Replacements in a minibinder against a Mycolicibacterium iranicum protein

The surface this binder covers is a patch of beta strands and their connecting loops on the SMP-30/Gluconolactonase/LRE-like region domain-containing protein from Mycolicibacterium iranicum. All structures and binding effects described here are computed, and none is measured.

Target sequence: MIVESPGAHFDAAAIYDGKLYANNQHDDNVSVFDLAAETELDPIVDDAFSFPHGVDVSPNGILAVTNYGTSTVVLRDLP

Starting 71-residue minibinder: SKKEDLRELLNRVARELYDPDDFRVQILKIDKNQIVIKIAPGKDIPESKYKDGDHPYITIDELVDIILKAQ

Predicted structure:
């Protein structure tokens, strides 16, 4: 059994408000999973994603995606 | 606090890109619900670049203040 809390951070994934946000380096997007429903939701897509490496979420719902290819960070408000 | 949480997030993500503790950031793009920033080691940024009027290099604390005031 895996117990996870809101805002938890993993190497390539983070959890916020019952959803898992997972880095997808191949597709240059962030995969989103609803943990309670056990379903995949629409991915987060951004033209600024470039070989994303890390995914993190602040307790107030700001997603940070680190782009290793460009040394940039995309910051987004989560719904 | 929201300020401390955001500062900690930004410091964590900056360290994923660089080992040095001294970072500077440059805002590349601001939209309604996103900001794109460039992160670089502060020692590698000449002082003349700190005052580039369109794209200055600022501290993480300065970026946090900008993000929170823009909300």
């Amino acid at each position: 059994m895996i117990v996870e809390s809101p805002g938890a951070h993993f190497d390539a994934a983070a959890i916020y408000d019952g959803k898992l946000y997972a880095n997808n380096q191949h597709d240059d997007n962030v995969s989103v999973f609803d943990l309670a429903a056990e379903t995949e939701l629409d991915p987060i897509v951004d033209d600024a994603f470039s070989f994303p490496h890390g995914v993190d979420v602040s307790p107030n719902g700001i997603l940070a995606v680190t782009n290793y290819g460009t040394s940039t960070v995309v910051l987004r408000d989560l719904p | 606090s929201k300020k401390e949480d955001l500062r900690e997030l930004l410091n964590r993500v900056a360290r994923e890109l660089y080992d040095p503790d001294d970072f500077r950031v440059q805002i590349l793009k601001i939209d309604k619900n996103q900001i794109v920033i460039k992160i670089a080691p502060g020692k590698d940024i000449p002082e003349s670049k700190y005052k580039d009027g369109d794209h200055p290099y600022i501290t993480i604390d300065e970026l946090v203040d900008i993000i929170l005031k823009a909300q």

The binder's second strand pairs with the backbone of target S71, V73 and L75. Its first helix lies alongside, covering target residues that include D56, S58, I62, A64 and T66. Each candidate is made from the best design so far, which I call the baseline.

Benchmarked against the baseline, the I37L candidate ranks about equally for predicted binding. This second-strand residue keeps its backbone hydrogen bond to target V73, while its side chain shifts from V73 to L75. Leucine seems to trade one hydrophobic neighbour for another, and the starting design stays.

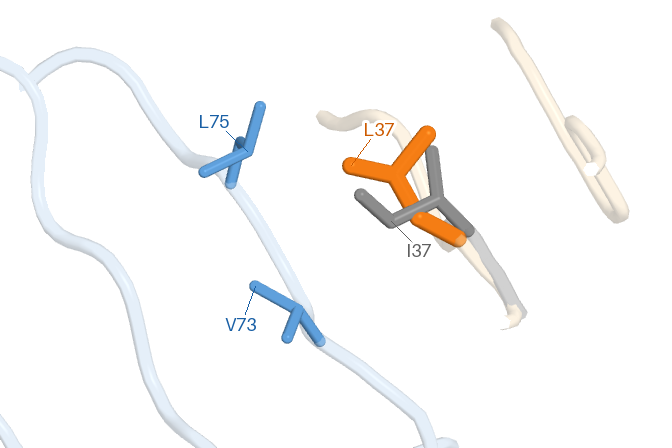
Binder I37L beside target V73 and L75, with the old side chain gray, the new one orange and target residues blue. In every panel, a dashed line is a polar contact in that particular model; only those that persist from model to model count as bonds in the text.

With L9Q in the first helix, predicted binding is preserved. Leucine rests against target D56, S58, I62 and A64. Glutamine keeps most of that packing and hydrogen-bonds to D56 and the I62 backbone, which may compensate for placing a polar group there. The replacement is not kept.

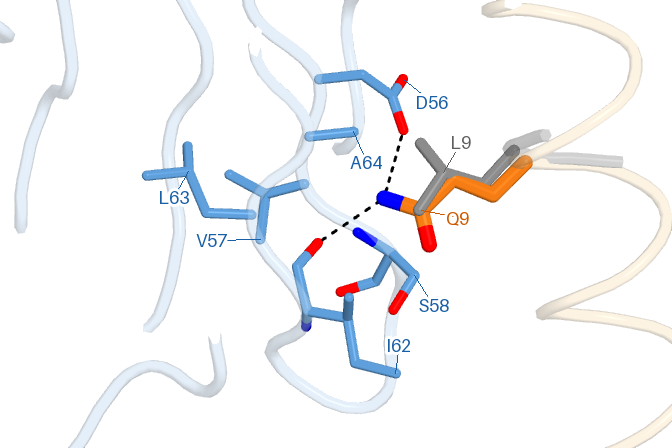
Binder L9Q among target D56, S58, I62 and A64.

Modelled binding with L9P worsens sharply. Of leucine's target partners, proline reaches only S58, and farther along the helix binder V13 and E16 lose their contacts with target V73 and T66. Proline lacks the backbone NH that a helix uses, so it probably disturbs the helix as well as leaving a gap.

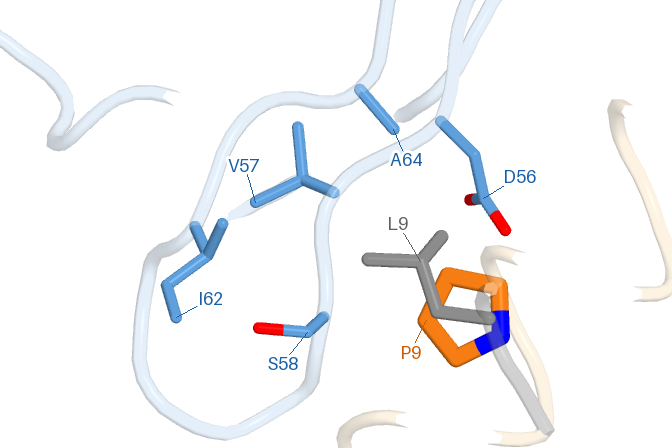
Binder L9P with target D56, S58, I62 and A64.

Here K38Q, I39R and I67V are examined together, and predicted binding is diminished. On the second strand, Q38 retains lysine's hydrogen bond to the target T70 backbone, but R39 loses isoleucine's backbone pairing with target S71 and its packing against V73. Position 67, in the second helix, only grazes the target either way. Fraying at the end of the paired strand is a plausible cause, though no replacement is isolated.

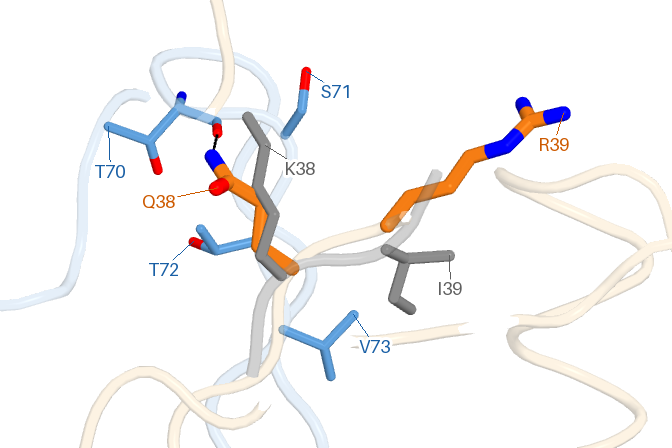
Binder K38Q and I39R along target T70, S71, T72 and V73.

The interaction made by the Q34R candidate is predicted to gain strength over the baseline. Glutamine, at the start of the second strand, hydrogen-bonds to target R76. Arginine still lies against R76 but forms salt bridges with D46 and D47 in a target loop. Its long, positive side chain suits that acidic patch, apparently outweighing the loss of glutamine's bond and of the backbone bond from binder N33 to target D77. Q34R enters the baseline.

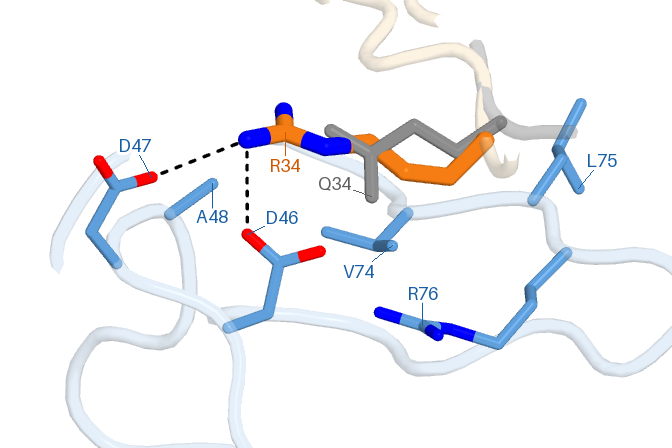
Binder Q34R near target D46, D47 and R76.

Against this new baseline, the candidate with E16D, N33G and I37L ranks about equally for computed binding. In the helix, D16 adds hydrogen bonds to target H53, T66 and the G54 backbone. In the loop, G33 restores the backbone bond to target D77, while L37 touches target L75 as well as V73. These added contacts bring no clear benefit, for reasons that are not evident, and the set is dropped.

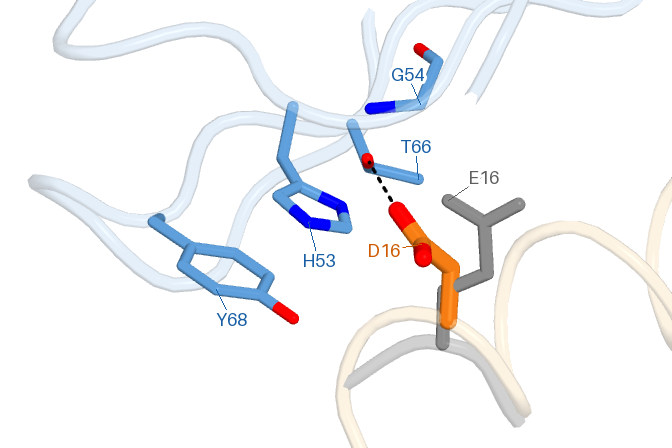
Binder E16D with target H53, G54, T66 and Y68.

With L9I, L17N and R34H, predicted binding is diminished. I9 retains leucine's partners and adds target V57. However, N17 gives up leucine's packing against target T66, Y68 and S71, and H34 offers a hydrogen bond to target D46 in place of the salt bridges. Histidine is shorter than arginine and mostly neutral, so lost charge pairing and lost helix packing could both contribute.

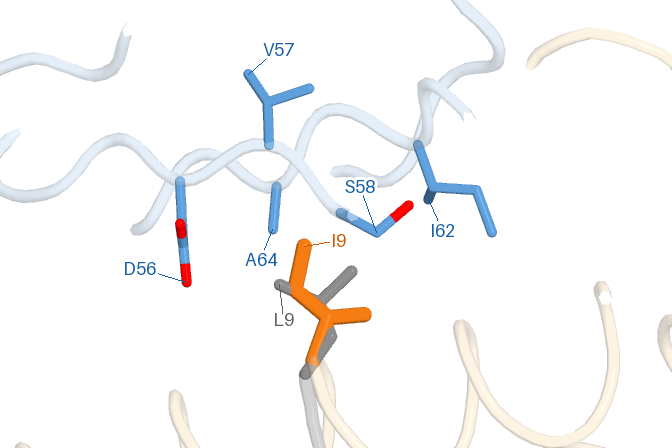
Binder L9I among target D56, V57, S58, I62 and A64.

Modelled binding with R24L, N33G and I35F improves. F35 keeps the strand's backbone bond to target L75 and adds side-chain packing there, which isoleucine lacks in this baseline. G33 regains the backbone bond to target D77, perhaps because glycine lets the loop turn more freely. Position 24, in the first strand, has no consistent target contact before or after. An aromatic ring against leucine is an appealing explanation, but the credit cannot be divided. All three join Q34R in the baseline.

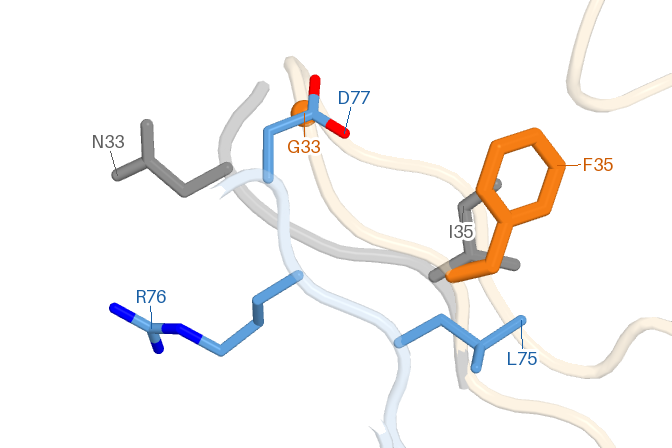
Binder I35F and N33G beside target L75, R76 and D77.

Here K38R is examined, and predicted binding is essentially unaffected. Lysine hydrogen-bonds to the target T70 backbone and leans on T72, whereas arginine only brushes S71. Those lysine contacts therefore look dispensable, although K38 stays.

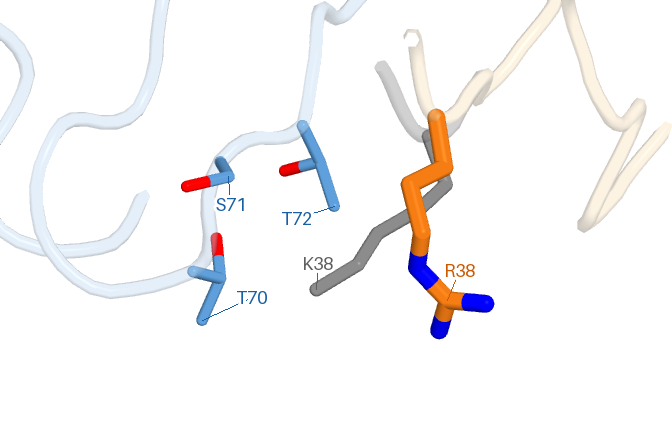
Binder K38R near target T70, S71 and T72.

The modelled interaction of the candidate with R12Y, L17V and G33P loses a great deal of strength against the baseline. In the helix, Y12 exchanges the salt bridge to target D56 for contact with target H9, and the shorter V17 reaches target T66 but no longer Y68 or S71. P33 touches target D77 without the backbone bond, consistent with proline's missing NH. Any of these losses may contribute.

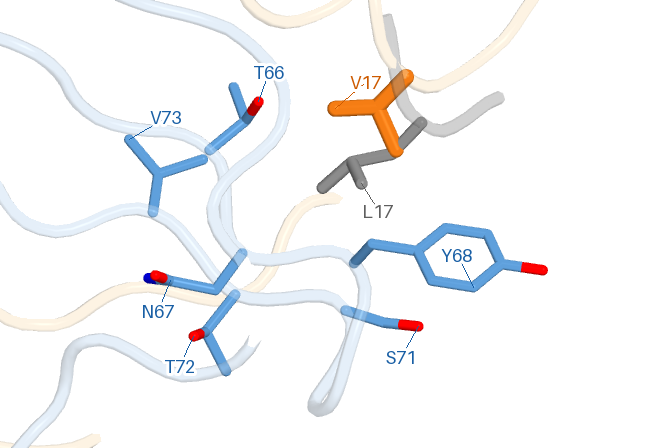
Binder L17V with target T66, Y68 and S71.

Benchmarked against the baseline, L17W ranks about equally for predicted binding. Tryptophan covers target T66, Y68 and S71, as leucine does, and extends to V73. This end of the helix appears to have room for a large ring without rewarding it, so leucine remains.

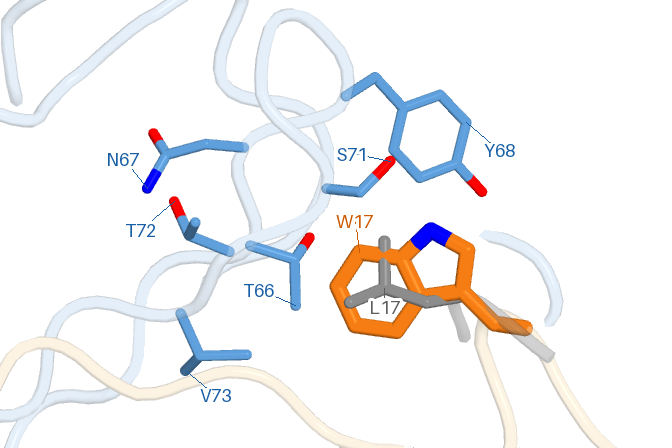
Binder L17W with target T66, Y68, S71 and V73.

With E16K, computed binding is preserved. Glutamate's hydrogen bond to target T66 disappears, while lysine lies against target H53 and makes a backbone hydrogen bond to Y68. Tolerance of a charge reversal suggests that this helix position does not need an acid. The baseline is unchanged.

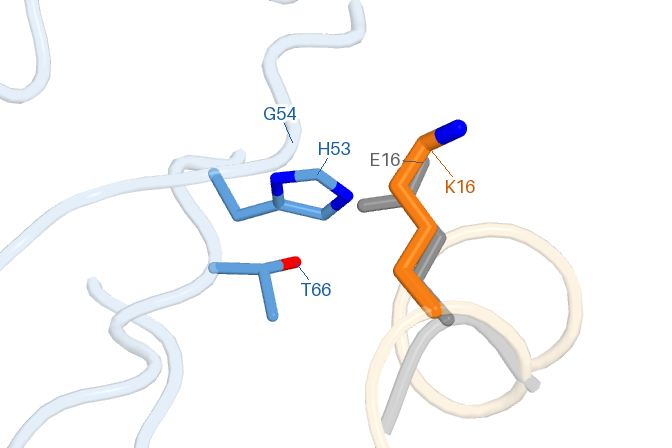
Binder E16K near target H53, G54 and T66.

Predicted binding with D5E holds. Either acid, early in the first helix, rests against P59 in a target loop. The extra methylene finds no new partner, and D5 stays.

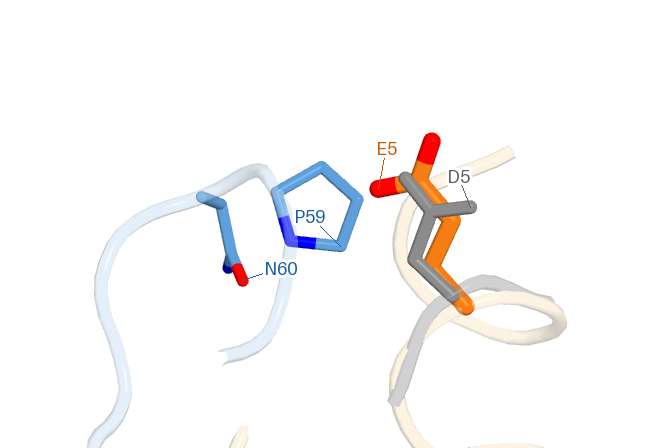
Binder D5E beside target P59 and N60.

Here K2R is examined, and modelled binding is about the same. Lysine and arginine both just skim target N60 from the start of the helix. A swap that conserves charge at the rim has little to alter, and it is not carried forward.

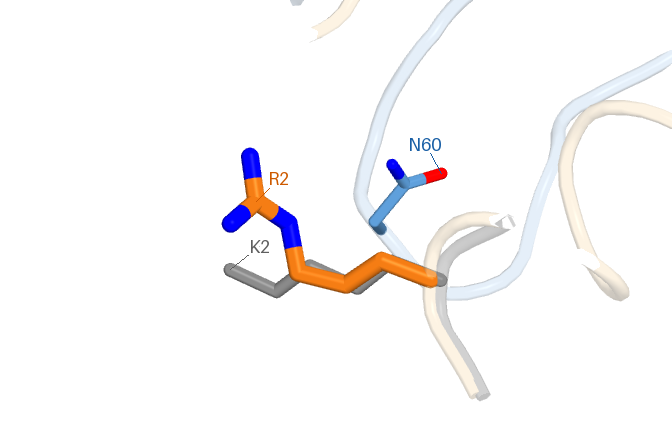
Binder K2R beside target N60.

The interaction made by the candidate with L9N, V36L and I37N is predicted to lose much of its strength. In the baseline, L9 sits against target D56, S58 and A64, V36 against target A48, and I37 against target V73. The candidate cannot be placed reliably on the target, so its new contacts are unknown. Putting small polar side chains on both helix and strand may remove too much hydrophobic surface at once.

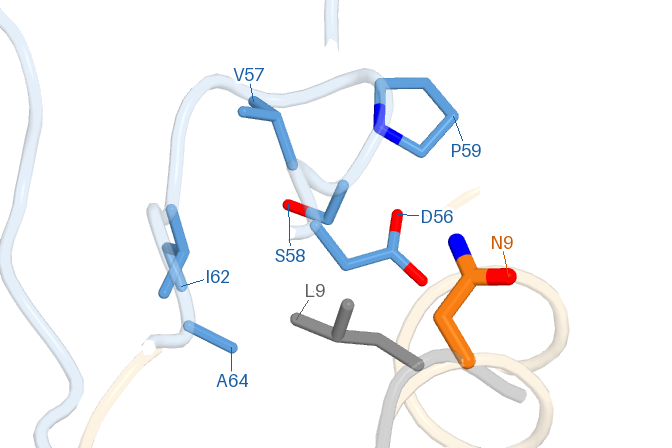
Binder L9N, laid onto the earlier design's pose, with target D56, S58, I62 and A64.

Compared with the baseline, V13I ranks about equally for predicted binding. The larger helix residue keeps target V73 and adds A64, but binder E16, L17 and I39 lose contacts with target T66, Y68 and V73, respectively. The gains and losses may cancel, and valine stays.

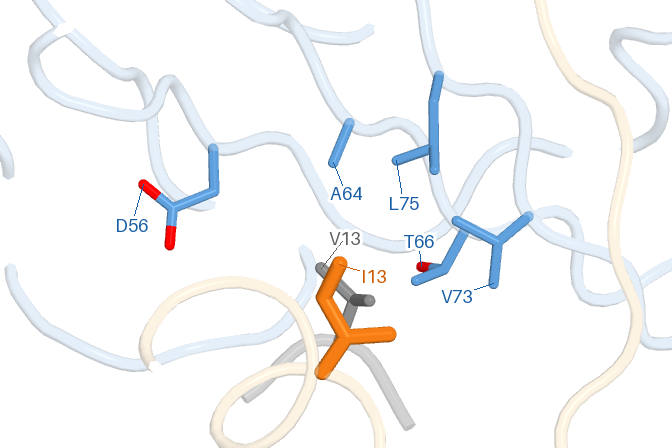
Binder V13I among target A64, T66 and V73.

With E16I, V36F and I37W, computed binding is greatly diminished. No trustworthy bound arrangement emerges, so contacts cannot settle why. Isoleucine cannot make glutamate's side-chain hydrogen bond to target T66, and large rings where V36 and I37 meet target A48 and V73 could crowd the paired strands apart.

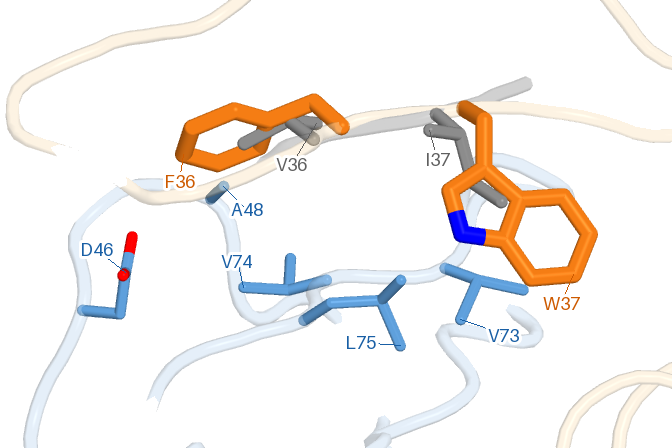
Binder I37W and V36F with target A48, V73, V74 and L75.

Predicted binding with R12V holds. The salt bridge to target D56 gives way to a glancing contact, and binder E16 now sits close to that like-charged residue. The contacts do not explain why this costs so little, but the bridge appears to be optional. R12 remains in the baseline.

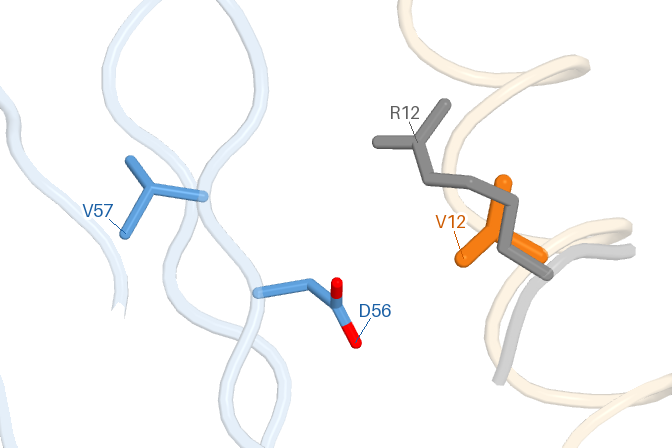
Binder R12V near target D56 and V57.

Here R12P, R34K and I37L are examined, and they diminish predicted binding. P12 loses the bridge to target D56 and has no stable contact. K34 keeps a salt bridge with target D46 but not D47, while L37 retains its pairing with target V73 and adds L75. Since R12V and I37L are each tolerated alone, proline within the helix and the shorter reach of lysine are the likelier causes, though neither is tested separately.

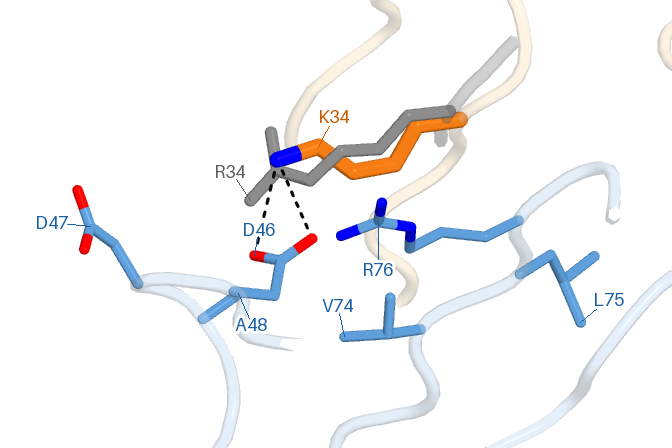
Binder R34K near target D46, D47, V74 and R76.

The best design overall carries R24L, N33G, Q34R and I35F. Its predicted binding is far better than that of the starting design, and its interface is modelled with confidence.

Final sequence: SKKEDLRELLNRVARELYDPDDFLVQILKIDKGRFVIKIAPGKDIPESKYKDGDHPYITIDELVDIILKAQ

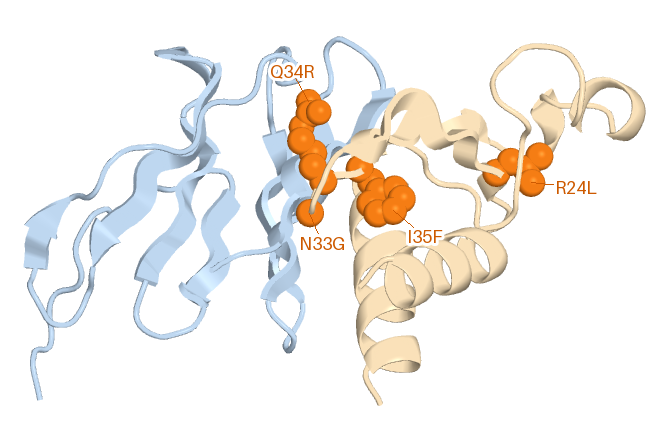
The whole final complex, with the target pale blue, the binder pale orange and the side chains changed by R24L, N33G, Q34R and I35F as orange spheres.

For this target, the predictions favor a binder strand whose positions 35, 37 and 39 pair with the backbone of target L75, V73 and S71. The clearest side-chain preference is arginine at binder position 34, reaching target D46 and D47. Phenylalanine at 35 and glycine at 33 are favored as part of a set with L24, and position 37 accepts isoleucine or leucine.

On the binder's first helix, the predictions favor a side chain at 9 that fills the space by target S58 and A64, as leucine or glutamine does, with valine or isoleucine at 13 and leucine or tryptophan at 17. Binder positions 2, 5, 12, 16 and 38 tolerate the single replacements tried, without gain. The clearest thing to avoid is proline at 9. With less certainty, because they come in combinations, the predictions also disfavor proline at 12 or 33, asparagine at 9 or 37, smaller residues at 17, histidine or lysine at 34, bulky rings at 36 and 37, and arginine at 39.